Binder mutations against a bacterial PIN domain nuclease

The target is a bacterial PIN domain nuclease.

Target sequence: MGRGGGRENLRGQNRRAHGRAVRILDTDTCIEILRGNRTVIERRAAVLDVVVTTWVTAAELYFGAAVSKAPDGNRTVVDDFLQSTAAIDMDFRAARTFGEIKALLQRRGEMVPDADLLIGAIALARAATLITGNSRHFARMPGLQCEDWIHP

Starting minibinder sequence: MDKKAVREARALFLAVLDEEVASLRAQGISEEAVERYRADTIERFDDLIRFPAAVFDPDYEPDPD

A model of the two together, with the target as the first chain:
């Protein structure tokens, strides 16, 4: 009996996250948590999965703080959020996924904004479910699983 | 919110996007696909500006010019 390859597969293929599934929060969902949206906050508290976000989202949140009336104080708000919600980075697997899907979507005339594509590629590389209120863009990415906590 | 900084950032963003759109057209991507991409990209930028402003600066109102 040969041992199969050790490749991690996307949802819809056999995939094993080490005992816990991972959910990645898109920027819009993070913003709703920061706004105190009780529906989103309660939904997050109810899941047993590991909940993280991406450094793409972190960069977007820091931009919002930087253009605000009180950038130093609002940077601290973002800092505090990221202490409780870890931001994962892009690795070589996510980078390869990003490039391949970007080329595919461009050939099909189905391009999505790079920020969306980066976030989706990280989610695909981690076999994670992406939590977003904007499924339209992410529906174009093959194999990406999405849930919407903003518009249940 | 520093309304001047936001206007300048948005202007630069649009200029860069216009260059990318021109490149996509030169590569033969259909006008429909290019317009959809441009609109989606602008929407994400504007949502990013509006959402953080609503969270970090609740009194923010866009400069009408």
């Amino acid at each position: 009996m040969g041992r199969g390859g050790g490749r991690e597969n996307l949802r819809g293929q056999n995939r094993r996250a080490h005992g816990r599934a991972v959910r990645i929060l898109d920027t819009d969902t993070c913003i709703e948590i920061l706004r105190g949206n009780r529906t989103v906050i309660e939904r997050r508290a109810a899941v047993l999965d590991v909940v993280v976000t991406t450094w793409v989202t972190a960069a977007e949140l820091y931009f919002g703080a930087a253009v605000s009336k009180a950038p130093d104080g609002n940077r601290t708000v973002v800092d505090d959020f990221l202490q409780s919600t870890a931001a994962i980075d892009m690795d070589f697997r996510a980078a390869r996924t990003f490039g391949e899907i970007k080329a595919l979507l461009q050939r099909r005339g189905e391009m999505v904004p790079d920020a969306d594509l980066l976030i989706g590629a990280i989610a695909l590389a981690r076999a994670a479910t992406l939590i977003t209120g904007n499924s339209r863009h992410f529906a174009r990415m093959p194999g990406l699983q999405c849930e919407d906590w903003i518009h249940p | 919110m520093d309304k001047k900084a936001v206007r300048e950032a948005r202007a630069l963003f649009l200029a860069v996007l216009d260059e990318e759109v021109a490149s996509l057209r030169a590569q033969g991507i259909s006008e429909e696909a290019v317009e959809r991409y441009r609109a989606d990209t602008i929407e994400r930028f504007d949502d990013l500006i509006r959402f953080p402003a609503a969270v970090f600066d609740p009194d923010y109102e866009p400069d009408p010019d």

All structures and binding outcomes here are computational predictions, and none comes from an assay.

Step 1 makes the binder mutation p.Thr41Leu in helix 2, where the threonine only grazes target Pro113. The mutant is a poorer predicted binder than its parent, the starting design. It cannot be placed reliably on the target; perhaps a larger, purely hydrophobic side chain fits badly here.

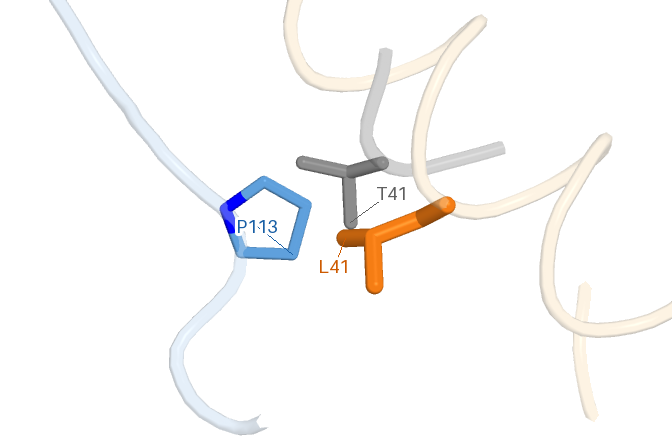
The p.Thr41Leu mutation beside target Pro113, with the old side chain gray, the new one orange and target residues blue. Only one of the repeated predictions is pictured each time, with dashes for its possible hydrogen bonds; the text goes by what most predictions agree on, which may be fewer bonds.

Step 2 combines p.Leu24His, p.Tyr37Phe and p.Asp40Thr. In the parent, Leu24 of helix 1 touches target Gln106, Tyr37 lies against target Met111 and Val112, and Asp40 forms salt bridges with target Arg136 and Arg140. The result is a poorer predicted binder, with no dependable placement. Losing the negative charge is one plausible cause among the three changes.

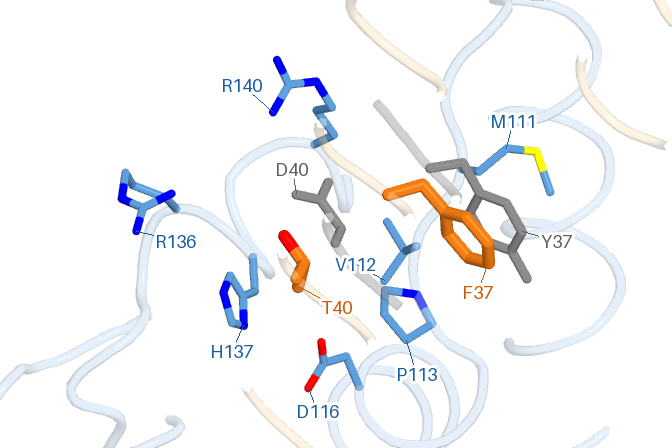
The p.Asp40Thr and p.Tyr37Phe mutations near target Met111, Val112, Arg136 and Arg140.

Step 3 brings together p.Arg36Glu, p.Tyr37Phe and p.Glu43Thr, all in helix 2. Arg36 hydrogen-bonds to the backbone of target Gly109, Tyr37 meets target Met111 and Val112, and Glu43 pairs with target Arg136. This too is a poorer predicted binder, and its position is uncertain. The lost polar interactions may outweigh any relief of repulsion between binder Arg36 and target Arg140.

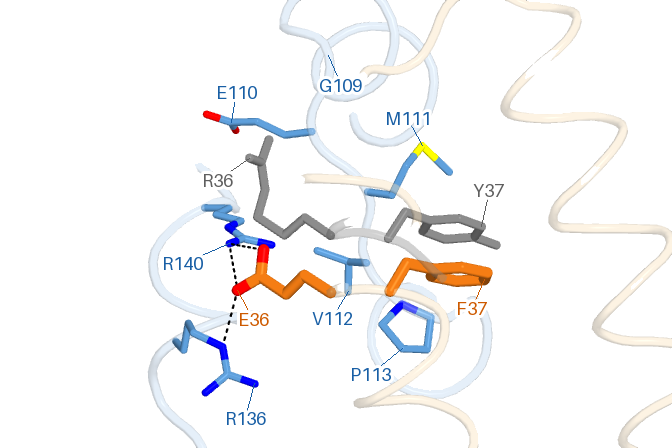
The p.Tyr37Phe and p.Arg36Glu mutations near target Gly109, Met111 and Arg140.

Step 4 tests p.Asp40Thr alone. Besides its salt bridges, the aspartate contacts target Pro113 and His137. The single change gives a poorer predicted binder with no reliable binding geometry. Neutral threonine cannot complement the target's arginines, which suggests that the charge matters and could be enough to explain step 2.

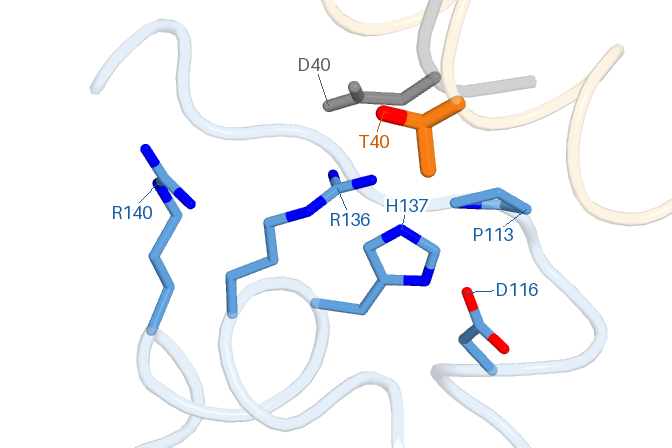
The p.Asp40Thr mutation near target Pro113, Arg136, His137 and Arg140.

Step 5 applies p.Ala33Val, p.Tyr37Phe and p.Thr41Gln. The original residues line the target loop, next to Gly109, Met111 and Val112, and the edge of Pro113, respectively. A poorer predicted binder results, again without a trustworthy placement. Phenylalanine lacks the tyrosine hydroxyl, but p.Tyr37Phe never appears alone, so its effect is unknown.

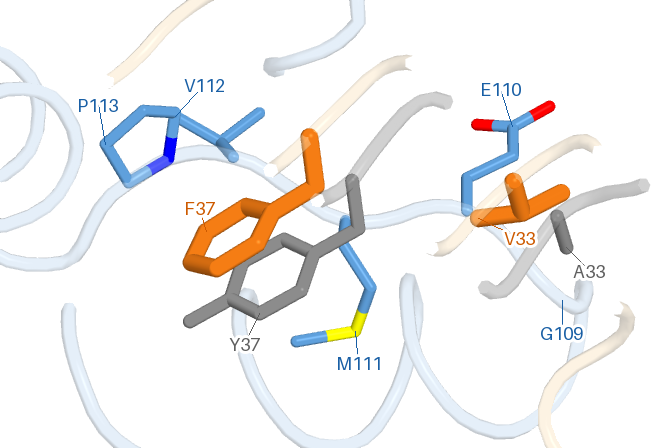
The p.Tyr37Phe and p.Ala33Val mutations beside target Gly109, Met111 and Val112.

Step 6 introduces p.Thr41Asn at the light contact with target Pro113. The mutant is a better predicted binder and becomes the parent. Asn41 rests more fully against the proline, although binder Arg44 loses its salt bridge to target Asp26. Since similarly sized leucine fared worse, a compact polar side chain seems to suit this spot.

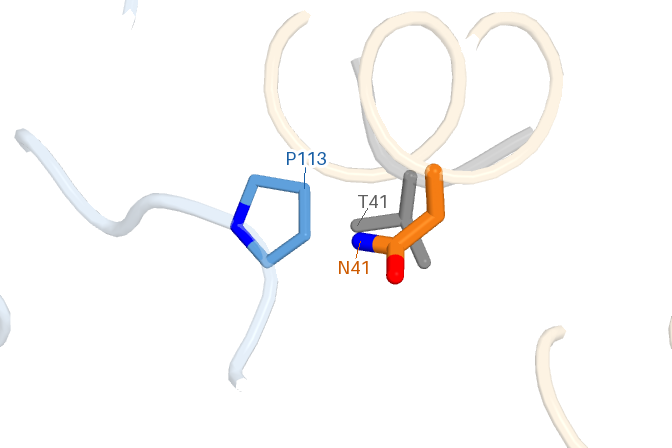
The p.Thr41Asn mutation beside target Pro113.

Step 7 makes p.Leu24Ala, shortening a side chain that now just brushes target Gln106 and Met111. Compared with the parent, it is a poorer predicted binder and cannot be positioned with confidence. Such faint contacts hardly explain this; the leucine may also support the binder's own fold.

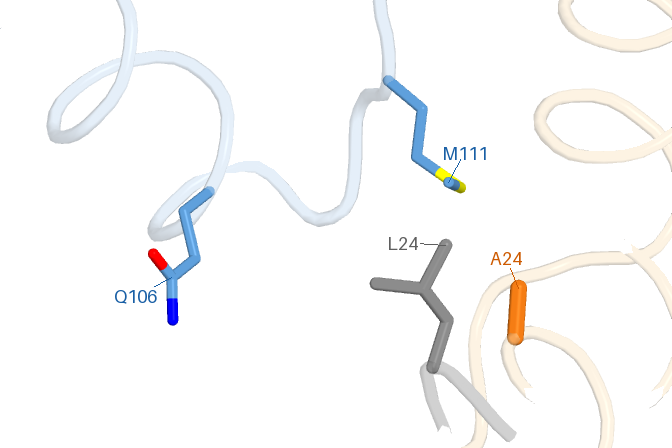
The p.Leu24Ala mutation near target Gln106 and Met111.

Step 8 combines p.Met1Tyr, p.Asp2Ile and p.Phe56Thr. Met1 touches target Val67 and Ser68, Asp2 makes a backbone hydrogen bond with that valine, and Phe56 nestles among target Gly64, Ala65, Asn74, Val77 and Val78. Together they yield a poorer predicted binder. Tyr1 has no lasting contact, Ile2 meets target Lys69, and Thr56 keeps only target Asn74. The lost packing probably outweighs new contacts made by binder Arg44 and Phe51.

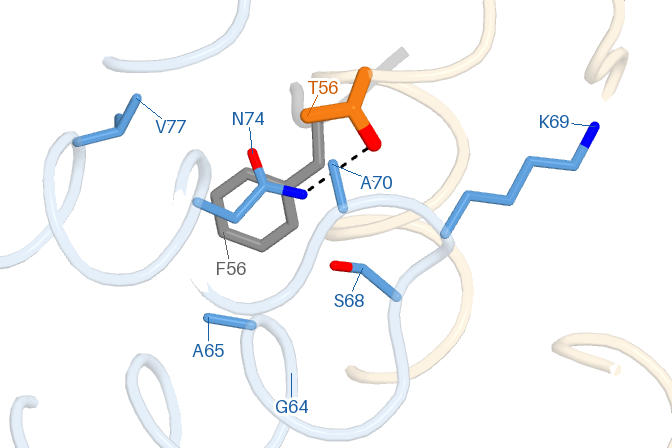
The p.Phe56Thr mutation among target Gly64, Ala65, Asn74 and Val77.

Step 9 makes p.Val55Ala late in helix 2, where the valine leans on target Leu34 and Arg35. The design is a poorer predicted binder. Ala55 loses steady contact, and binder Phe56 slips away from target Gly64, Ala65 and Val78, while binder Phe51 and Pro52 gain contacts. The valine's bulk likely helps seat this end of the helix.

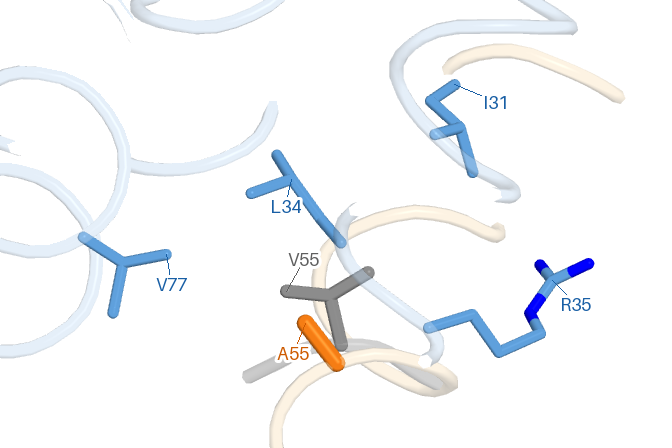
The p.Val55Ala mutation near target Ile31, Leu34 and Arg35.

Step 10 joins p.Arg44Trp, p.Pro52Val and p.Pro62Glu. Arg44 forms salt bridges with target Glu60 and Asp116, Pro52 touches target Ile31 and Gly64, and Pro62 sits in the tail, with no stable target contact. The combination is a far better predicted binder, and all three mutations carry forward. Trp44 hydrogen-bonds to target Glu60 and lies against target Pro113 and Ala115. Val52 keeps target Gly64, Glu62 stays free, and binder Ala5 reaches target Val67. Removing a proline may steady helix 2, but no mutation can be credited separately.

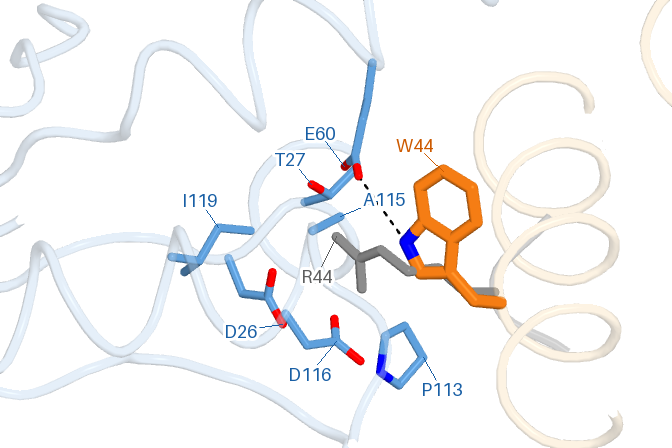
The p.Arg44Trp mutation near target Glu60, Pro113, Ala115 and Asp116.

Step 11 places p.Tyr37Glu where the aromatic ring covers target Met111 and Val112. This makes a far poorer predicted binder, for which no convincing placement emerges. A charged carboxylate is probably a bad substitute for a ring against these hydrophobic residues.

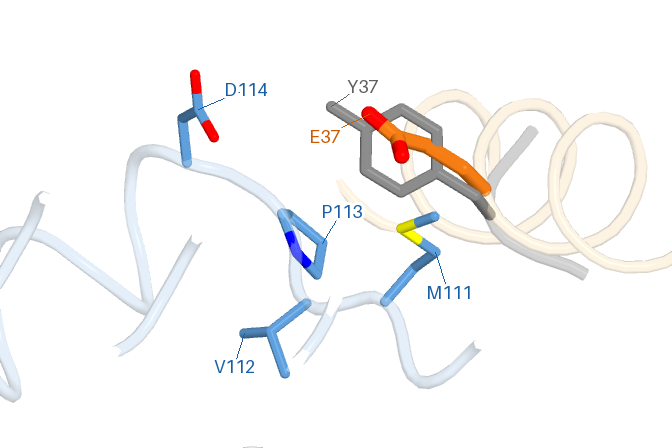
The p.Tyr37Glu mutation beside target Met111 and Val112.

Step 12 combines p.Asp40Lys, p.Glu43Tyr and p.Phe56Tyr. Both acidic residues pair with target Arg136, Asp40 also with target Arg140, and Phe56 spans target Gly64 to Val77. The outcome is a far poorer predicted binder. Lys40 puts positive charge near target Arg140, and Tyr43 only skims target His137. Tyr56 hydrogen-bonds to the backbone of target Leu61 but loses target Val77. Replacing attraction with repulsion likely contributes, in keeping with step 4.

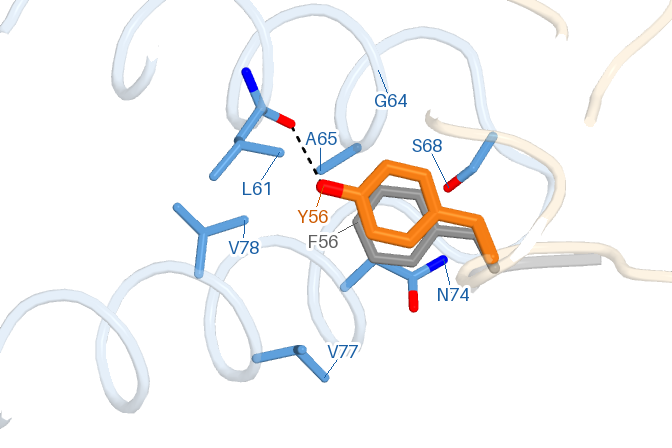
The p.Phe56Tyr mutation among target Leu61, Gly64, Asn74 and Val77.

Step 13 applies p.Asp18Glu, p.Trp44Arg and p.Phe51Leu. Asp18 in helix 1 has no regular target partner, Trp44 hydrogen-bonds to target Glu60, and Phe51 touches target Asp28 and Ile31. A better predicted binder emerges and takes over as parent. Arg44 regains its salt bridges to target Glu60 and Asp116, Leu51 keeps the phenylalanine's partners, and Glu18 remains unengaged. Meanwhile binder Asp40 loses its bridge to target Arg140, and binder Glu20 approaches the like-charged target Asp114. The restored charge pairing may explain the gain, and tryptophan is evidently not needed to retain the advance of step 10.

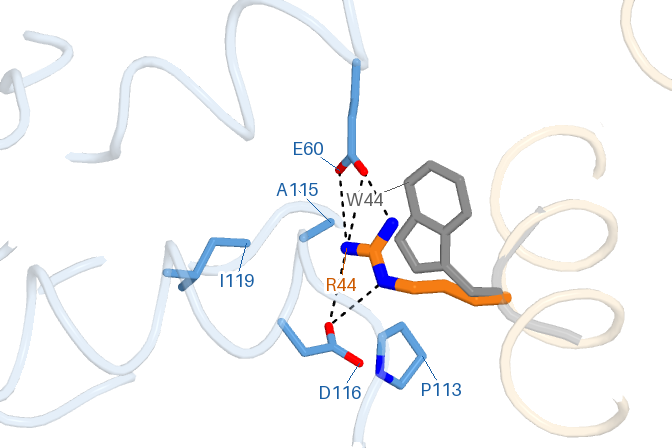
The p.Trp44Arg mutation near target Glu60, Pro113 and Asp116.

Step 14 makes p.Ala5Met, p.Tyr37Met and p.Val52Arg, at residues touching target Val67, Met111 and Val112, and Gly64, respectively. The mutant is a far poorer predicted binder with an unresolved position on the target. Long side chains may crowd the close contacts at binder positions 5 and 52, or the missing ring may be responsible.

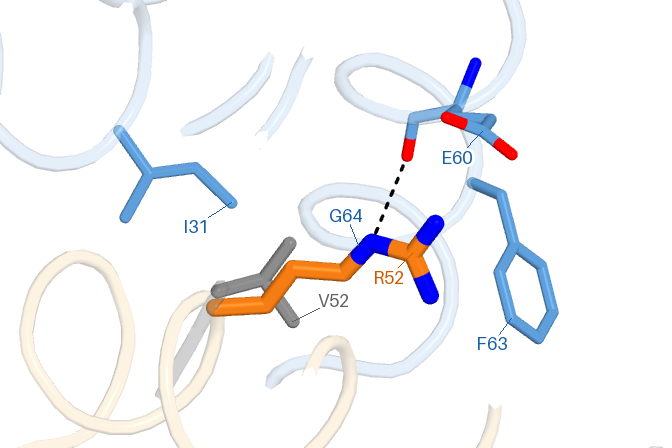
The p.Val52Arg mutation near target Ile31, Phe63 and Gly64.

Step 15 combines p.Ala9Ile, p.Asn41Tyr and p.Phe56Tyr. Ala9 contacts target Phe63, Asn41 target Pro113, and Phe56 the patch from target Gly64 to Val77. These changes produce a far poorer predicted binder. Ile9 adds target Val67, Tyr41 still meets the proline, and Tyr56 again bonds to the target Leu61 backbone while losing target Val77. The contacts do not clearly explain so large a drop, though each new side chain is bulkier and may fit less easily.

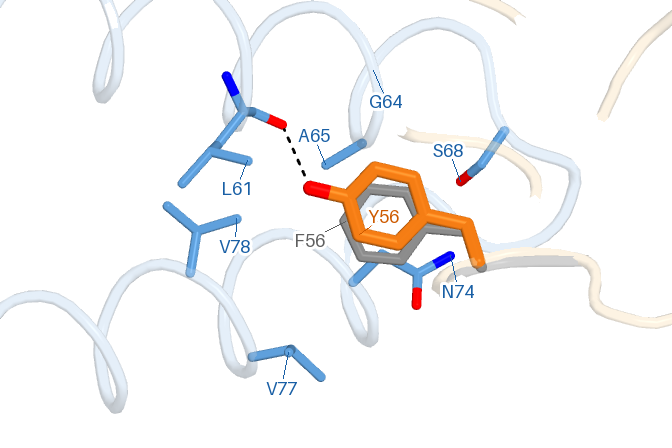
The p.Phe56Tyr mutation near target Leu61, Ala65, Asn74 and Val77.

Step 16 introduces p.Ile49Tyr, p.Leu51Val and p.Asp57Met. Ile49 sits against target Phe63, Leu51 against target Asp28 and Ile31, and Asp57 just reaches target Lys69. Relative to the parent, this is a far poorer predicted binder. Tyr49 and Met57 hold no contact, Val51 retains only the isoleucine, and binder Met1 and Ala5 leave target Val67. Hydrophobic packing appears to loosen across this region.

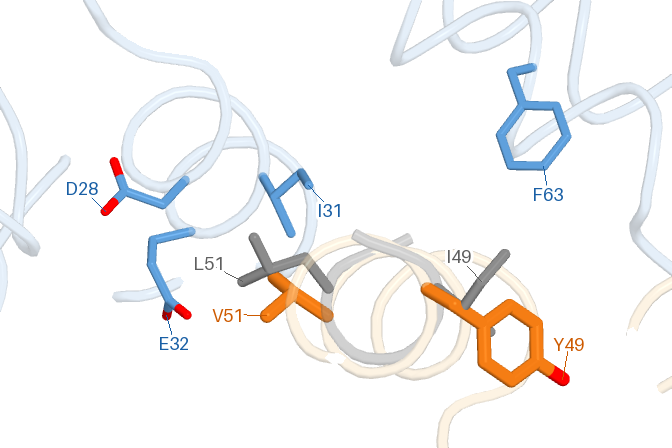
The p.Leu51Val and p.Ile49Tyr mutations near target Asp28, Ile31 and Phe63.

Step 17 joins p.Ala33Arg, p.Glu43Leu and p.Leu51His. Ala33 touches target Gly109, Glu43 pairs with target Arg136, and Leu51 meets target Asp28 and Ile31. The variant is a poorer predicted binder. Arg33 keeps the glycine contact, Leu43 disengages, and His51 touches only the isoleucine. The lost salt bridge and reduced packing are both plausible causes.

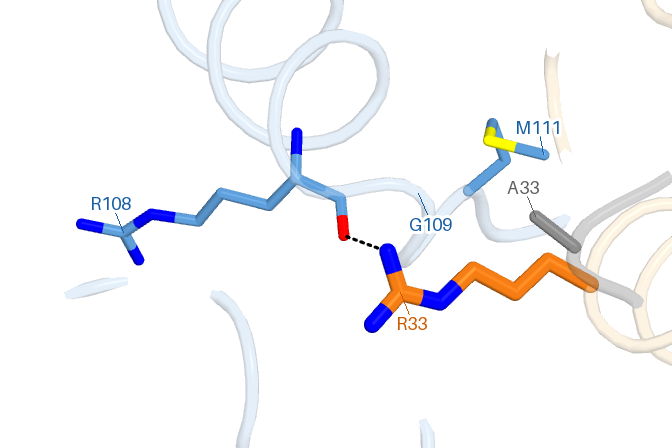
The p.Ala33Arg mutation near target Arg108, Gly109 and Met111.

Step 18 combines p.Leu24Met, p.Arg36Trp and p.Phe45Leu. Leu24 rests on target Met111, Arg36 hydrogen-bonds to the target Gly109 backbone, and Phe45 contacts target Phe63. They give a far poorer predicted binder. Met24 scarcely reaches its partner, Trp36 and Leu45 lose theirs, and binder Ile49 also leaves target Phe63. The missing hydrogen bond and weakened hydrophobic cluster may both contribute.

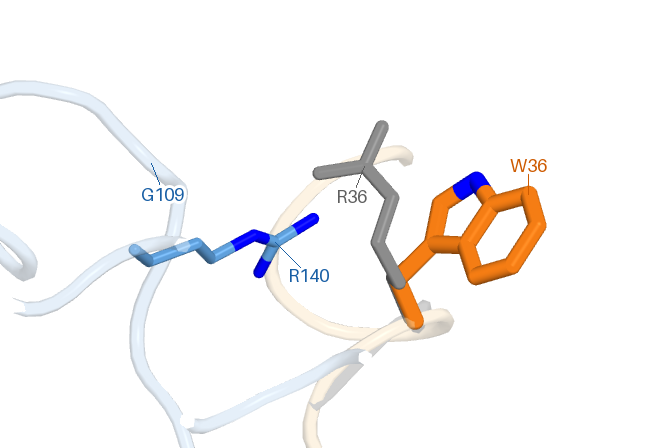
The p.Arg36Trp mutation near target Gly109 and Arg140.

The best design is that of step 13, a far better predicted binder than the start, with a confidently modelled interface. It carries p.Asp18Glu, p.Thr41Asn, p.Phe51Leu, p.Pro52Val and p.Pro62Glu.

Final sequence: MDKKAVREARALFLAVLEEEVASLRAQGISEEAVERYRADNIERFDDLIRLVAAVFDPDYEEDPD

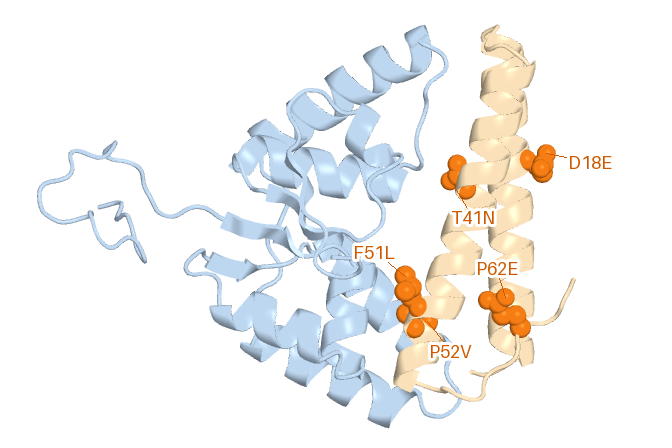
The whole final complex, with the target pale blue, the binder pale orange and side chains that differ from the start shown as orange spheres.

The predictions favor a binder whose helix 2 matches the target's charges, with Asp40 and Glu43 facing target Arg136, and Arg44 facing target Glu60 and Asp116, although tryptophan is also accommodated at binder position 44. Along the target's Gly109 to Pro113 loop, they favor hydrogen-bonding Arg36, aromatic Tyr37 and compact, polar Asn41, with Leu24 nearby. The hydrophobic side is best served by binder Phe45, Leu48 and Ile49 around target Phe63, Leu51 and Val55 at target Ile31, Val52 at target Gly64, and Phe56 reaching target Val77.

Single mutations argue most directly against removing the charge at binder position 40, putting an acid at 37 or leucine at 41, and trimming Leu24 or Val55 to alanine. The predictions also disfavor tyrosine at 56, lysine at 40 and longer side chains at 5, 9, 33 and 52, but that evidence comes only from combined mutations.